The target is a putative toxin-antitoxin system toxin component of the PIN family, from Flavobacteriaceae.

Target sequence: MKKEKIILDTNLWISFIISDKLKSLDIILKENNVKFLYSSHLLEEIDNVIRRPKFKKYFSESNWYLLIELFTTYGIQIDVVSNLAICRDSKDNFLLNLAIDGKADFLITGDNDLLVLEKIENTRIVTFSDYINNKPIK

Starting minibinder: QSLLDFILELDIEDPEDRRELQEKMRQFVRENGLDPDDPEDQKKIFVRALQQLIQMAQRSADPKDVARQAVALAMAYQARQ

Computed backbone of the complex, before any changes:
Amino acid sequence: MKKEKIILDTNLWISFIISDKLKSLDIILKENNVKFLYSSHLLEEIDNVIRRPKFKKYFSESNWYLLIELFTTYGIQIDVVSNLAICRDSKDNFLLNLAIDGKADFLITGDNDLLVLEKIENTRIVTFSDYINNKPIK
Amino acid sequence: QSLLDFILELDIEDPEDRRELQEKMRQFVRENGLDPDDPEDQKKIFVRALQQLIQMAQRSADPKDVARQAVALAMAYQARQ
């Protein structure tokens, strides 16, 4: 069975780190038989949060182990070459171009500027809640 | 000799090797024509090294060993921020 390809936006990654839910994410990814796409730009966005003093404590050695194991197990690196200016807020276009170049099935985000698009090519744009609630049990 | 070759041979239990990692990262930033005192250039090198280590772990017979080295890189980078 072909593995589903998803994108988790920057804020969702940070939310899992801050809430100490990376083990829960592992369970969700394993149970849904999915891979997630990432790019250097997405990692740089996560790093921008690492550099803020108030967030440093959430990037513990144990959370780094969990993050690296998640990326090793489920991650697919995409070298994004598309540079379309689709969304009016230019900071979000890198996620749309990642979805296009990686042929993502879902872009999972809480950003209304992305959600109003509903879809780009064959990628559906949904909230995390909608993604989880719309999955058939297999 | 690349930064990855140094990281993969690093003894993460040796405090001297961990301190040397920070200097090697700065040297690698300079070798790539970047400014080792610019946090954005430090970020570019960190992200590139991390991506390469993740890819190596994906194809390695001992992924946990490569993952430990990637964590050592991340912790050394974070300590300088």

All structures and binding effects here are computed predictions, not measurements.

Problem: What does A67I do to the binder's affinity for the target?

Solution: It raises predicted affinity and becomes the incumbent. On binder helix 4, alanine only grazes target Y65 and I68, while isoleucine rests against both and reaches T72. The larger hydrophobic side chain probably fills spare room.

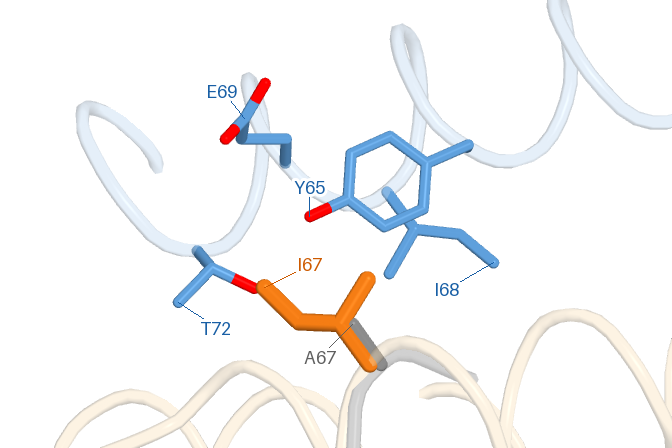
A67I, with the old side chain gray, the new one orange, and target Y65, I68, E69 and T72 blue. Dashes in these pictures mark polar contacts in a single prediction; some don't hold up in repeat predictions, and the text doesn't count them.

Problem: Does Q58F/K64W strengthen the binder's hold?

Solution: No, predicted binding is far weaker. In the incumbent, Q58 on helix 3 hydrogen-bonds to the backbone of target F71, T72 and G75, and binder K64 skims target Y65. Phenylalanine cannot make those bonds, but the variant has no reliable modelled placement, so neither substitution can be singled out.

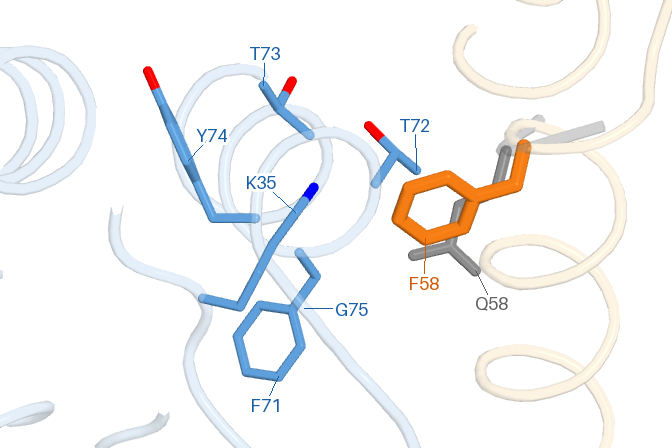
Q58F near target F71, T72 and G75.

Problem: Predict the consequence of A74Q for target engagement.

Solution: Probably weaker engagement. Glutamine on helix 4 keeps alanine's contact with target W64 and adds a hydrogen bond to R51. However, binder F46 loses W64, and binder K43 and V47 also shed contacts, suggesting that the longer side chain disturbs helix 3.

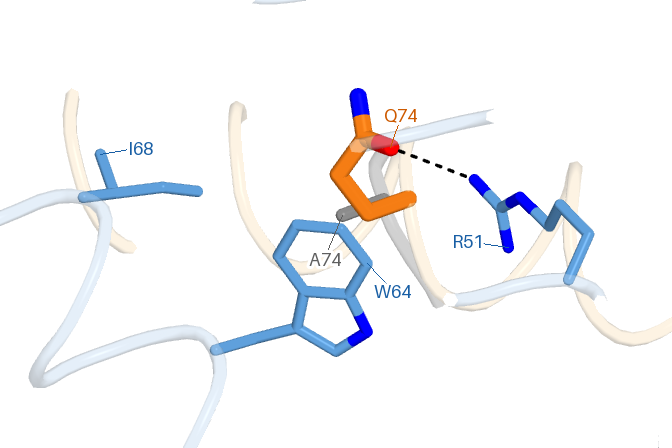
A74Q with target R51, W64 and I68.

Problem: If we introduce I54W/V71Y, should we expect improvement?

Solution: No, expect a steep decline. The incumbent's I54, on helix 3, meets target F71, and its V71, on helix 4, meets target E61, W64 and Y65. Two large rings may overcrowd these sites, though no dependable bound structure emerges to check.

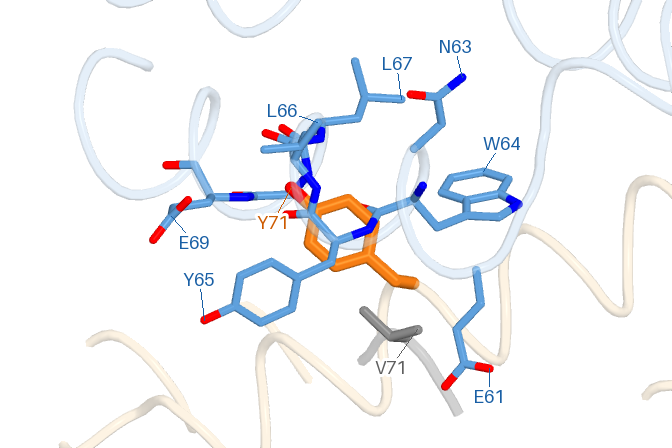
V71Y laid onto the earlier design's pose, near target E61, W64 and Y65.

Problem: What does I67Q/V71F do to affinity?

Solution: It lowers predicted affinity. Glutamine gives up isoleucine's contact with target Y65 and hydrogen-bonds to T72. Phenylalanine keeps valine's partners and adds target I68, which binder L50 loses. Either polarity at 67 or bulk at 71 could be responsible.

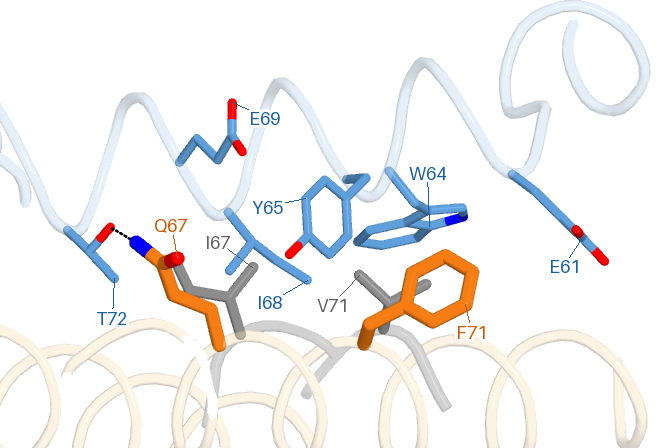
I67Q/V71F with target W64, Y65, I68 and T72.

Problem: Does A70F/Y77R tighten binding?

Solution: No, modelled binding weakens. On helix 4, phenylalanine makes less contact with target I68 than alanine does. Arginine replaces tyrosine's hydrogen bond to target D47 with a salt bridge, but brings positive charge near target R51. Binder K43 also loses its grip on target E44, D47 and N48. Poor fit and repulsion are both plausible costs.

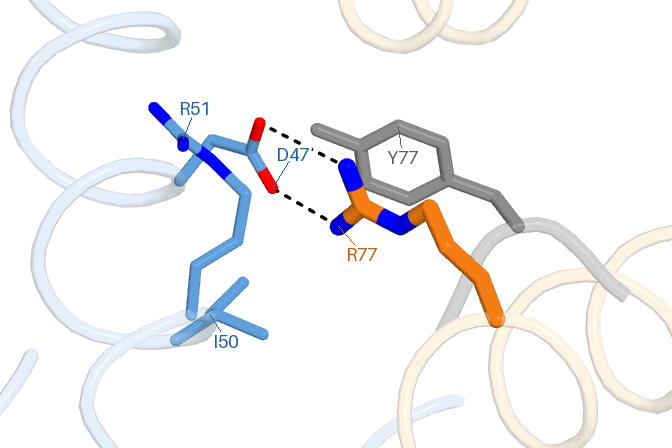
Y77R with target D47, I50 and R51.

Problem: Predict how M75K affects engagement.

Solution: Probably weaker engagement. Like methionine, lysine on helix 4 lies against target E61, and it adds a salt bridge. Meanwhile, binder Q78 loses its hydrogen bond to the target's F59 backbone. The ion pair, which must compete with water, may not repay that loss.

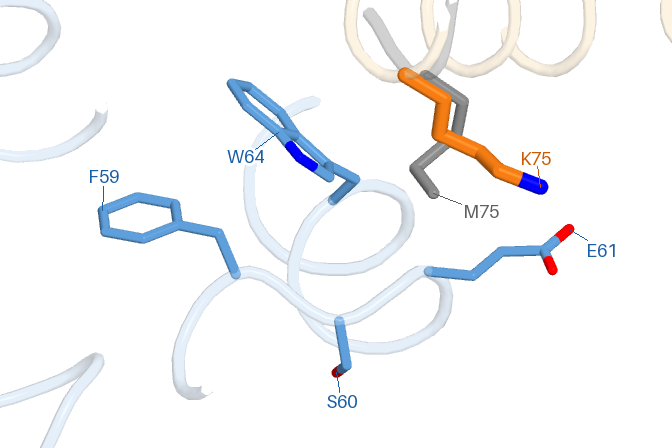
M75K with target F59, S60, E61 and W64.

Problem: Should we expect I67F to improve the binder?

Solution: No, expect a large decline. Phenylalanine keeps isoleucine's partners, target Y65, I68 and T72, and adds E69, so the contacts do not explain the drop. A rigid ring may suit this spot less than a branched aliphatic chain.

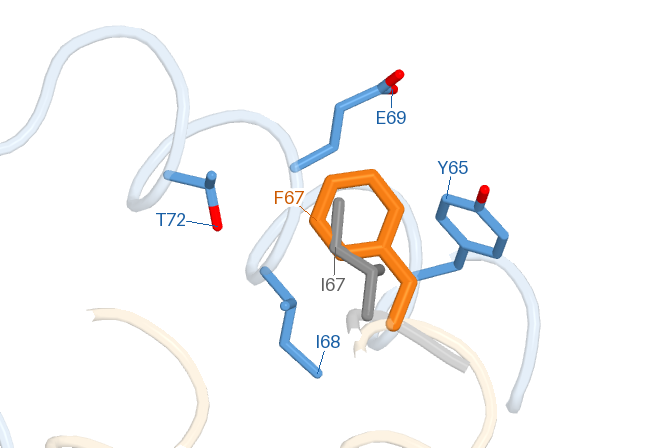
I67F with target Y65, I68, E69 and T72.

Problem: What does P39E/Q51G do to affinity?

Solution: Nothing meaningful; predicted affinity holds steady, and the incumbent stays. On helix 3, glutamate swaps proline's backbone hydrogen bond to target R51 for a salt bridge. Glycine surrenders glutamine's contacts with target S40 and L43 and only brushes Q77. Gain and loss may cancel, or both may be small.

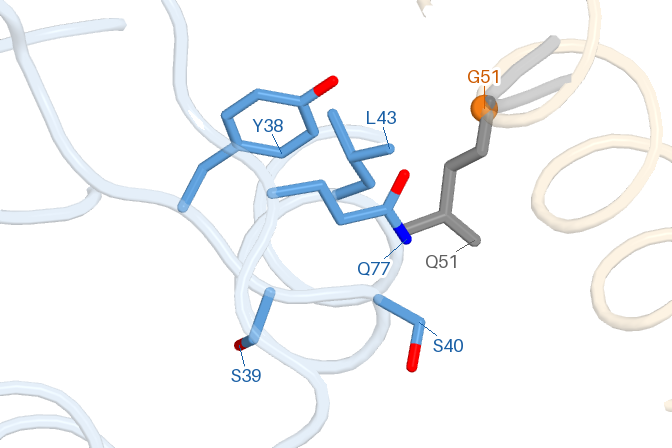
Q51G with target S40, L43 and Q77.

Problem: Does F28E/K43R strengthen the binder's hold?

Solution: Yes, in the prediction, and both substitutions enter the incumbent. Position 28, on helix 2, has no lasting target contact before or after. On helix 3, arginine keeps lysine's contacts with target E44, D47 and N48 and adds a salt bridge to D47, despite sitting near positively charged R51. That bridge may help, but this round does not isolate it.

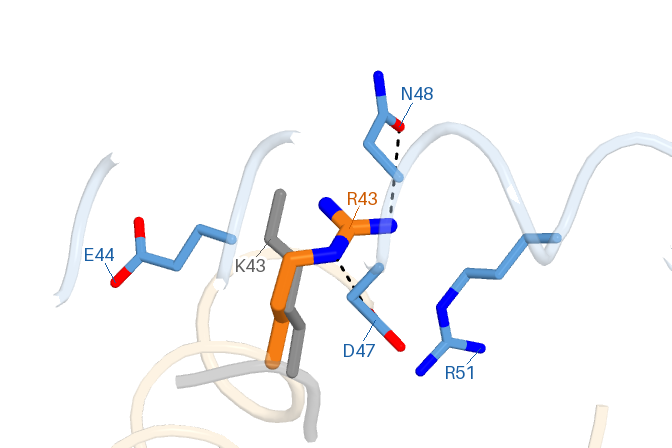
K43R with target E44, D47, N48 and R51.

Problem: Predict the consequence of F46Y/I54K for engagement.

Solution: Probably much weaker engagement, with the binder docked differently. Position 46, on helix 3, moves from target D47 to a faint touch on I68. Position 54 leaves target F71 for F59, E61 and W64. Putting charge on a hydrophobic contact plausibly upsets the arrangement, although the tyrosine may contribute.

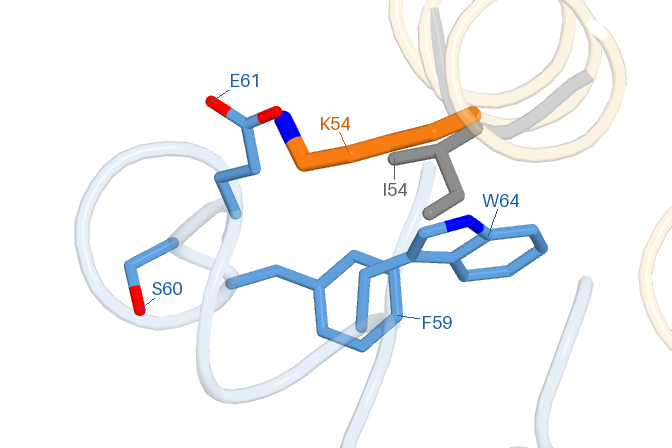
I54K, with the old binder laid onto the new pose, near target F59, E61 and W64.

Problem: If we introduce R43S/V47L, should we expect improvement?

Solution: Yes, improvement is expected, and this becomes the incumbent. Serine gives up arginine's salt bridge and wider contacts, but hydrogen-bonds to target D47 and removes the positive charge near R51. One helical turn along, leucine keeps valine's contacts with target L43 and E44 while trading S40 for D47. Binder F46 also regains target W64. Less repulsion and a better fit could both contribute; evidently the bridge is dispensable in this combination.

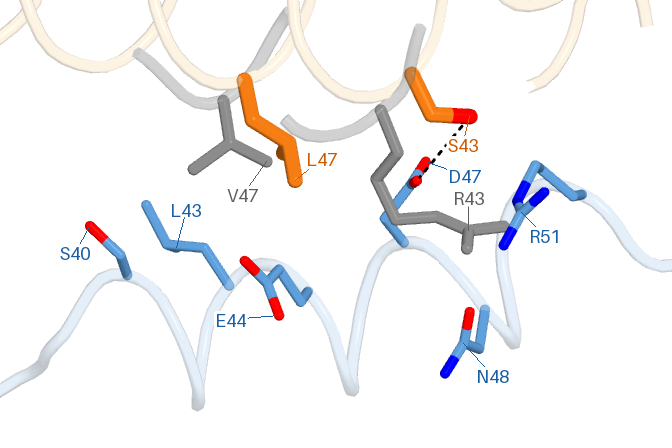
R43S/V47L with target L43, E44, D47 and R51.

Problem: What does Q55A/A57E do to affinity?

Solution: It sharply lowers predicted affinity. On helix 3, alanine at 55 loses glutamine's hydrogen bond to target Q77. Glutamate at 57 still meets target T72, but without a charged partner. The cost of shielding that carboxylate from water may add to the lost bond.

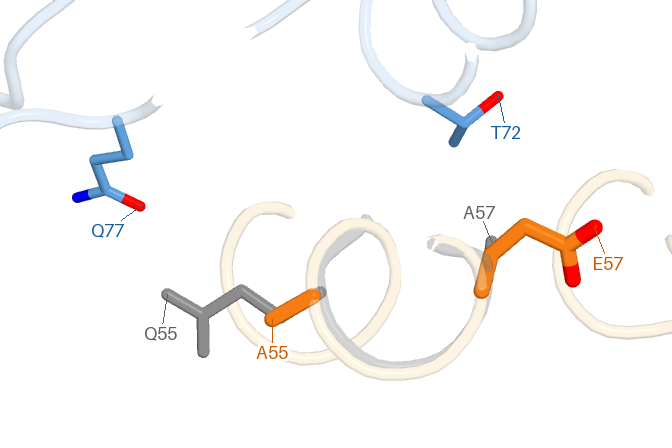
Q55A/A57E with target T72 and Q77.

Problem: Does Q78W strengthen binding?

Solution: No, computed binding is weaker. Near the end of helix 4, glutamine hydrogen-bonds to target W64 and the backbone of K56 and F59. Tryptophan touches all three, plus I50 and R51, but makes none of those bonds. Well-placed polar groups seem to matter more here than broad contact.

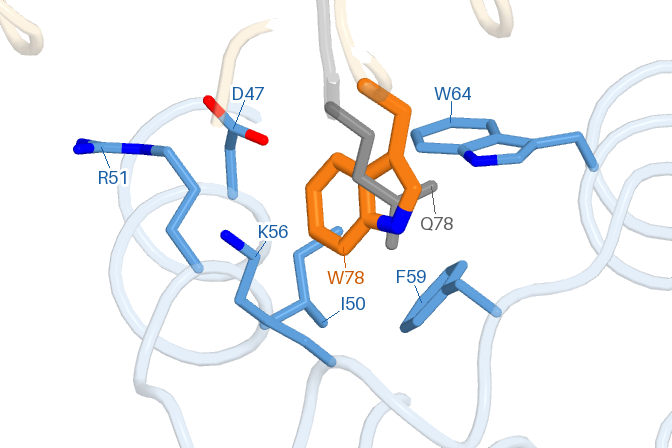
Q78W with target I50, R51, K56, F59 and W64.

Problem: Predict how I54V/M75F affects engagement.

Solution: Probably weaker engagement. Valine still meets target F71, while phenylalanine extends methionine's contact with target E61 to S60 and W64. The contacts offer no clear cause, though valine has less hydrophobic surface and the ring is less adaptable than methionine.

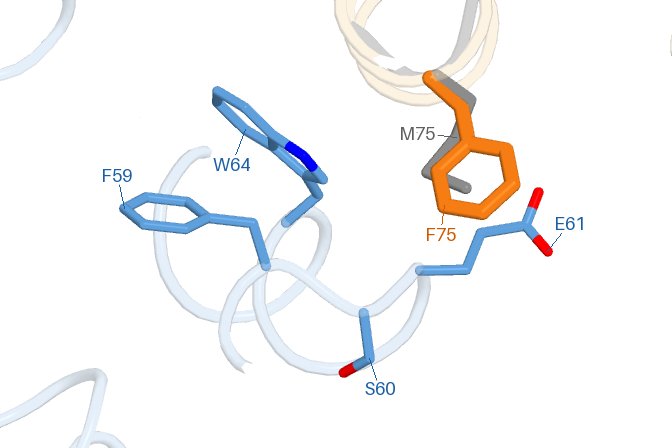
M75F with target S60, E61 and W64.

Problem: Should we expect L50I/Q55L to improve the binder?

Solution: No, expect no meaningful change; the incumbent stands. On helix 3, isoleucine loosens contact with target I68, and leucine loses the hydrogen bond to target Q77. Binder S43 gains a bond to target R51, which may compensate. The Q77 bond thus looks expendable, casting suspicion on A57E in the Q55A/A57E round without proving it.

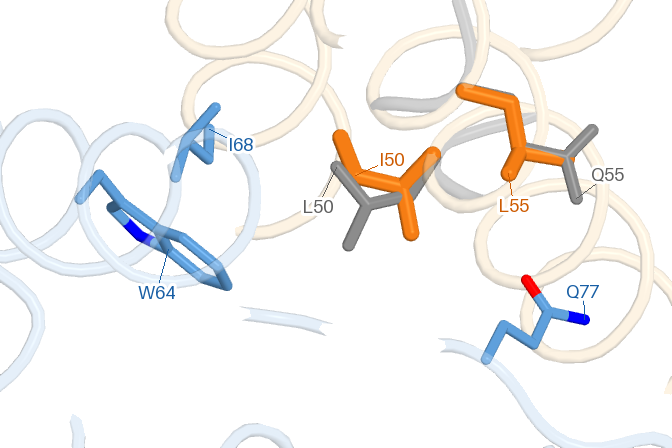
L50I/Q55L with target W64, I68 and Q77.

Problem: What does I54V/Q78E do to affinity?

Solution: It lowers predicted affinity. Valine again keeps target F71. Glutamate retains the hydrogen bond to target W64 but loses those to the K56 and F59 backbone, probably because it lacks glutamine's amide donor. This echoes Q78W, although I54V, never tried alone, may share the blame.

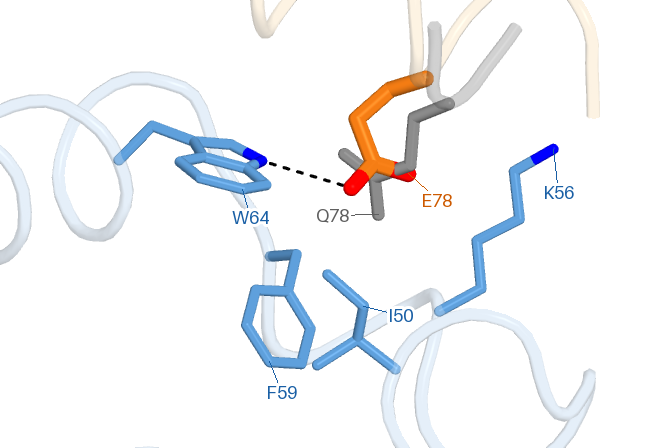
Q78E with target I50, K56, F59 and W64.

The best design carries F28E/K43S/V47L/A67I relative to the start. It is predicted to bind far better, with a confidently modelled interface.

Final sequence: QSLLDFILELDIEDPEDRRELQEKMRQEVRENGLDPDDPEDQSKIFLRALQQLIQMAQRSADPKDVIRQAVALAMAYQARQ

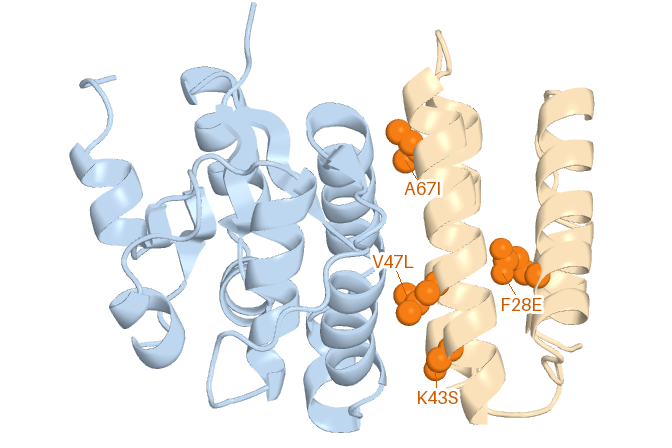
The final complex, with the target pale blue, the binder pale orange and side chains that differ from the start as orange spheres.

The predictions favor a binder whose helices 3 and 4 cover target L43, W64, Y65, I68 and F71 with mostly moderate-sized hydrophobic side chains. Isoleucine at binder position 67 has the clearest support. It works alongside L47, I54, V71 and M75, with small alanines at 57, 70 and 74.

Around these, the predictions favor neutral hydrogen bonders on the binder: Q78 and Q58 for the target's backbone, and Y77 and S43, the latter tested together with L47, for target D47. Binder positions 50, 51 and 55 appear more tolerant, though each was changed only in pairs.

They disfavor phenylalanine at binder position 67, glutamine at 74, lysine at 75 and tryptophan at 78. Paired substitutions also caution against charge at 54 or 57 and large rings at 54, 58, 70 or 71. An extra contact or salt bridge does not by itself promise tighter predicted binding, especially when existing contacts are displaced.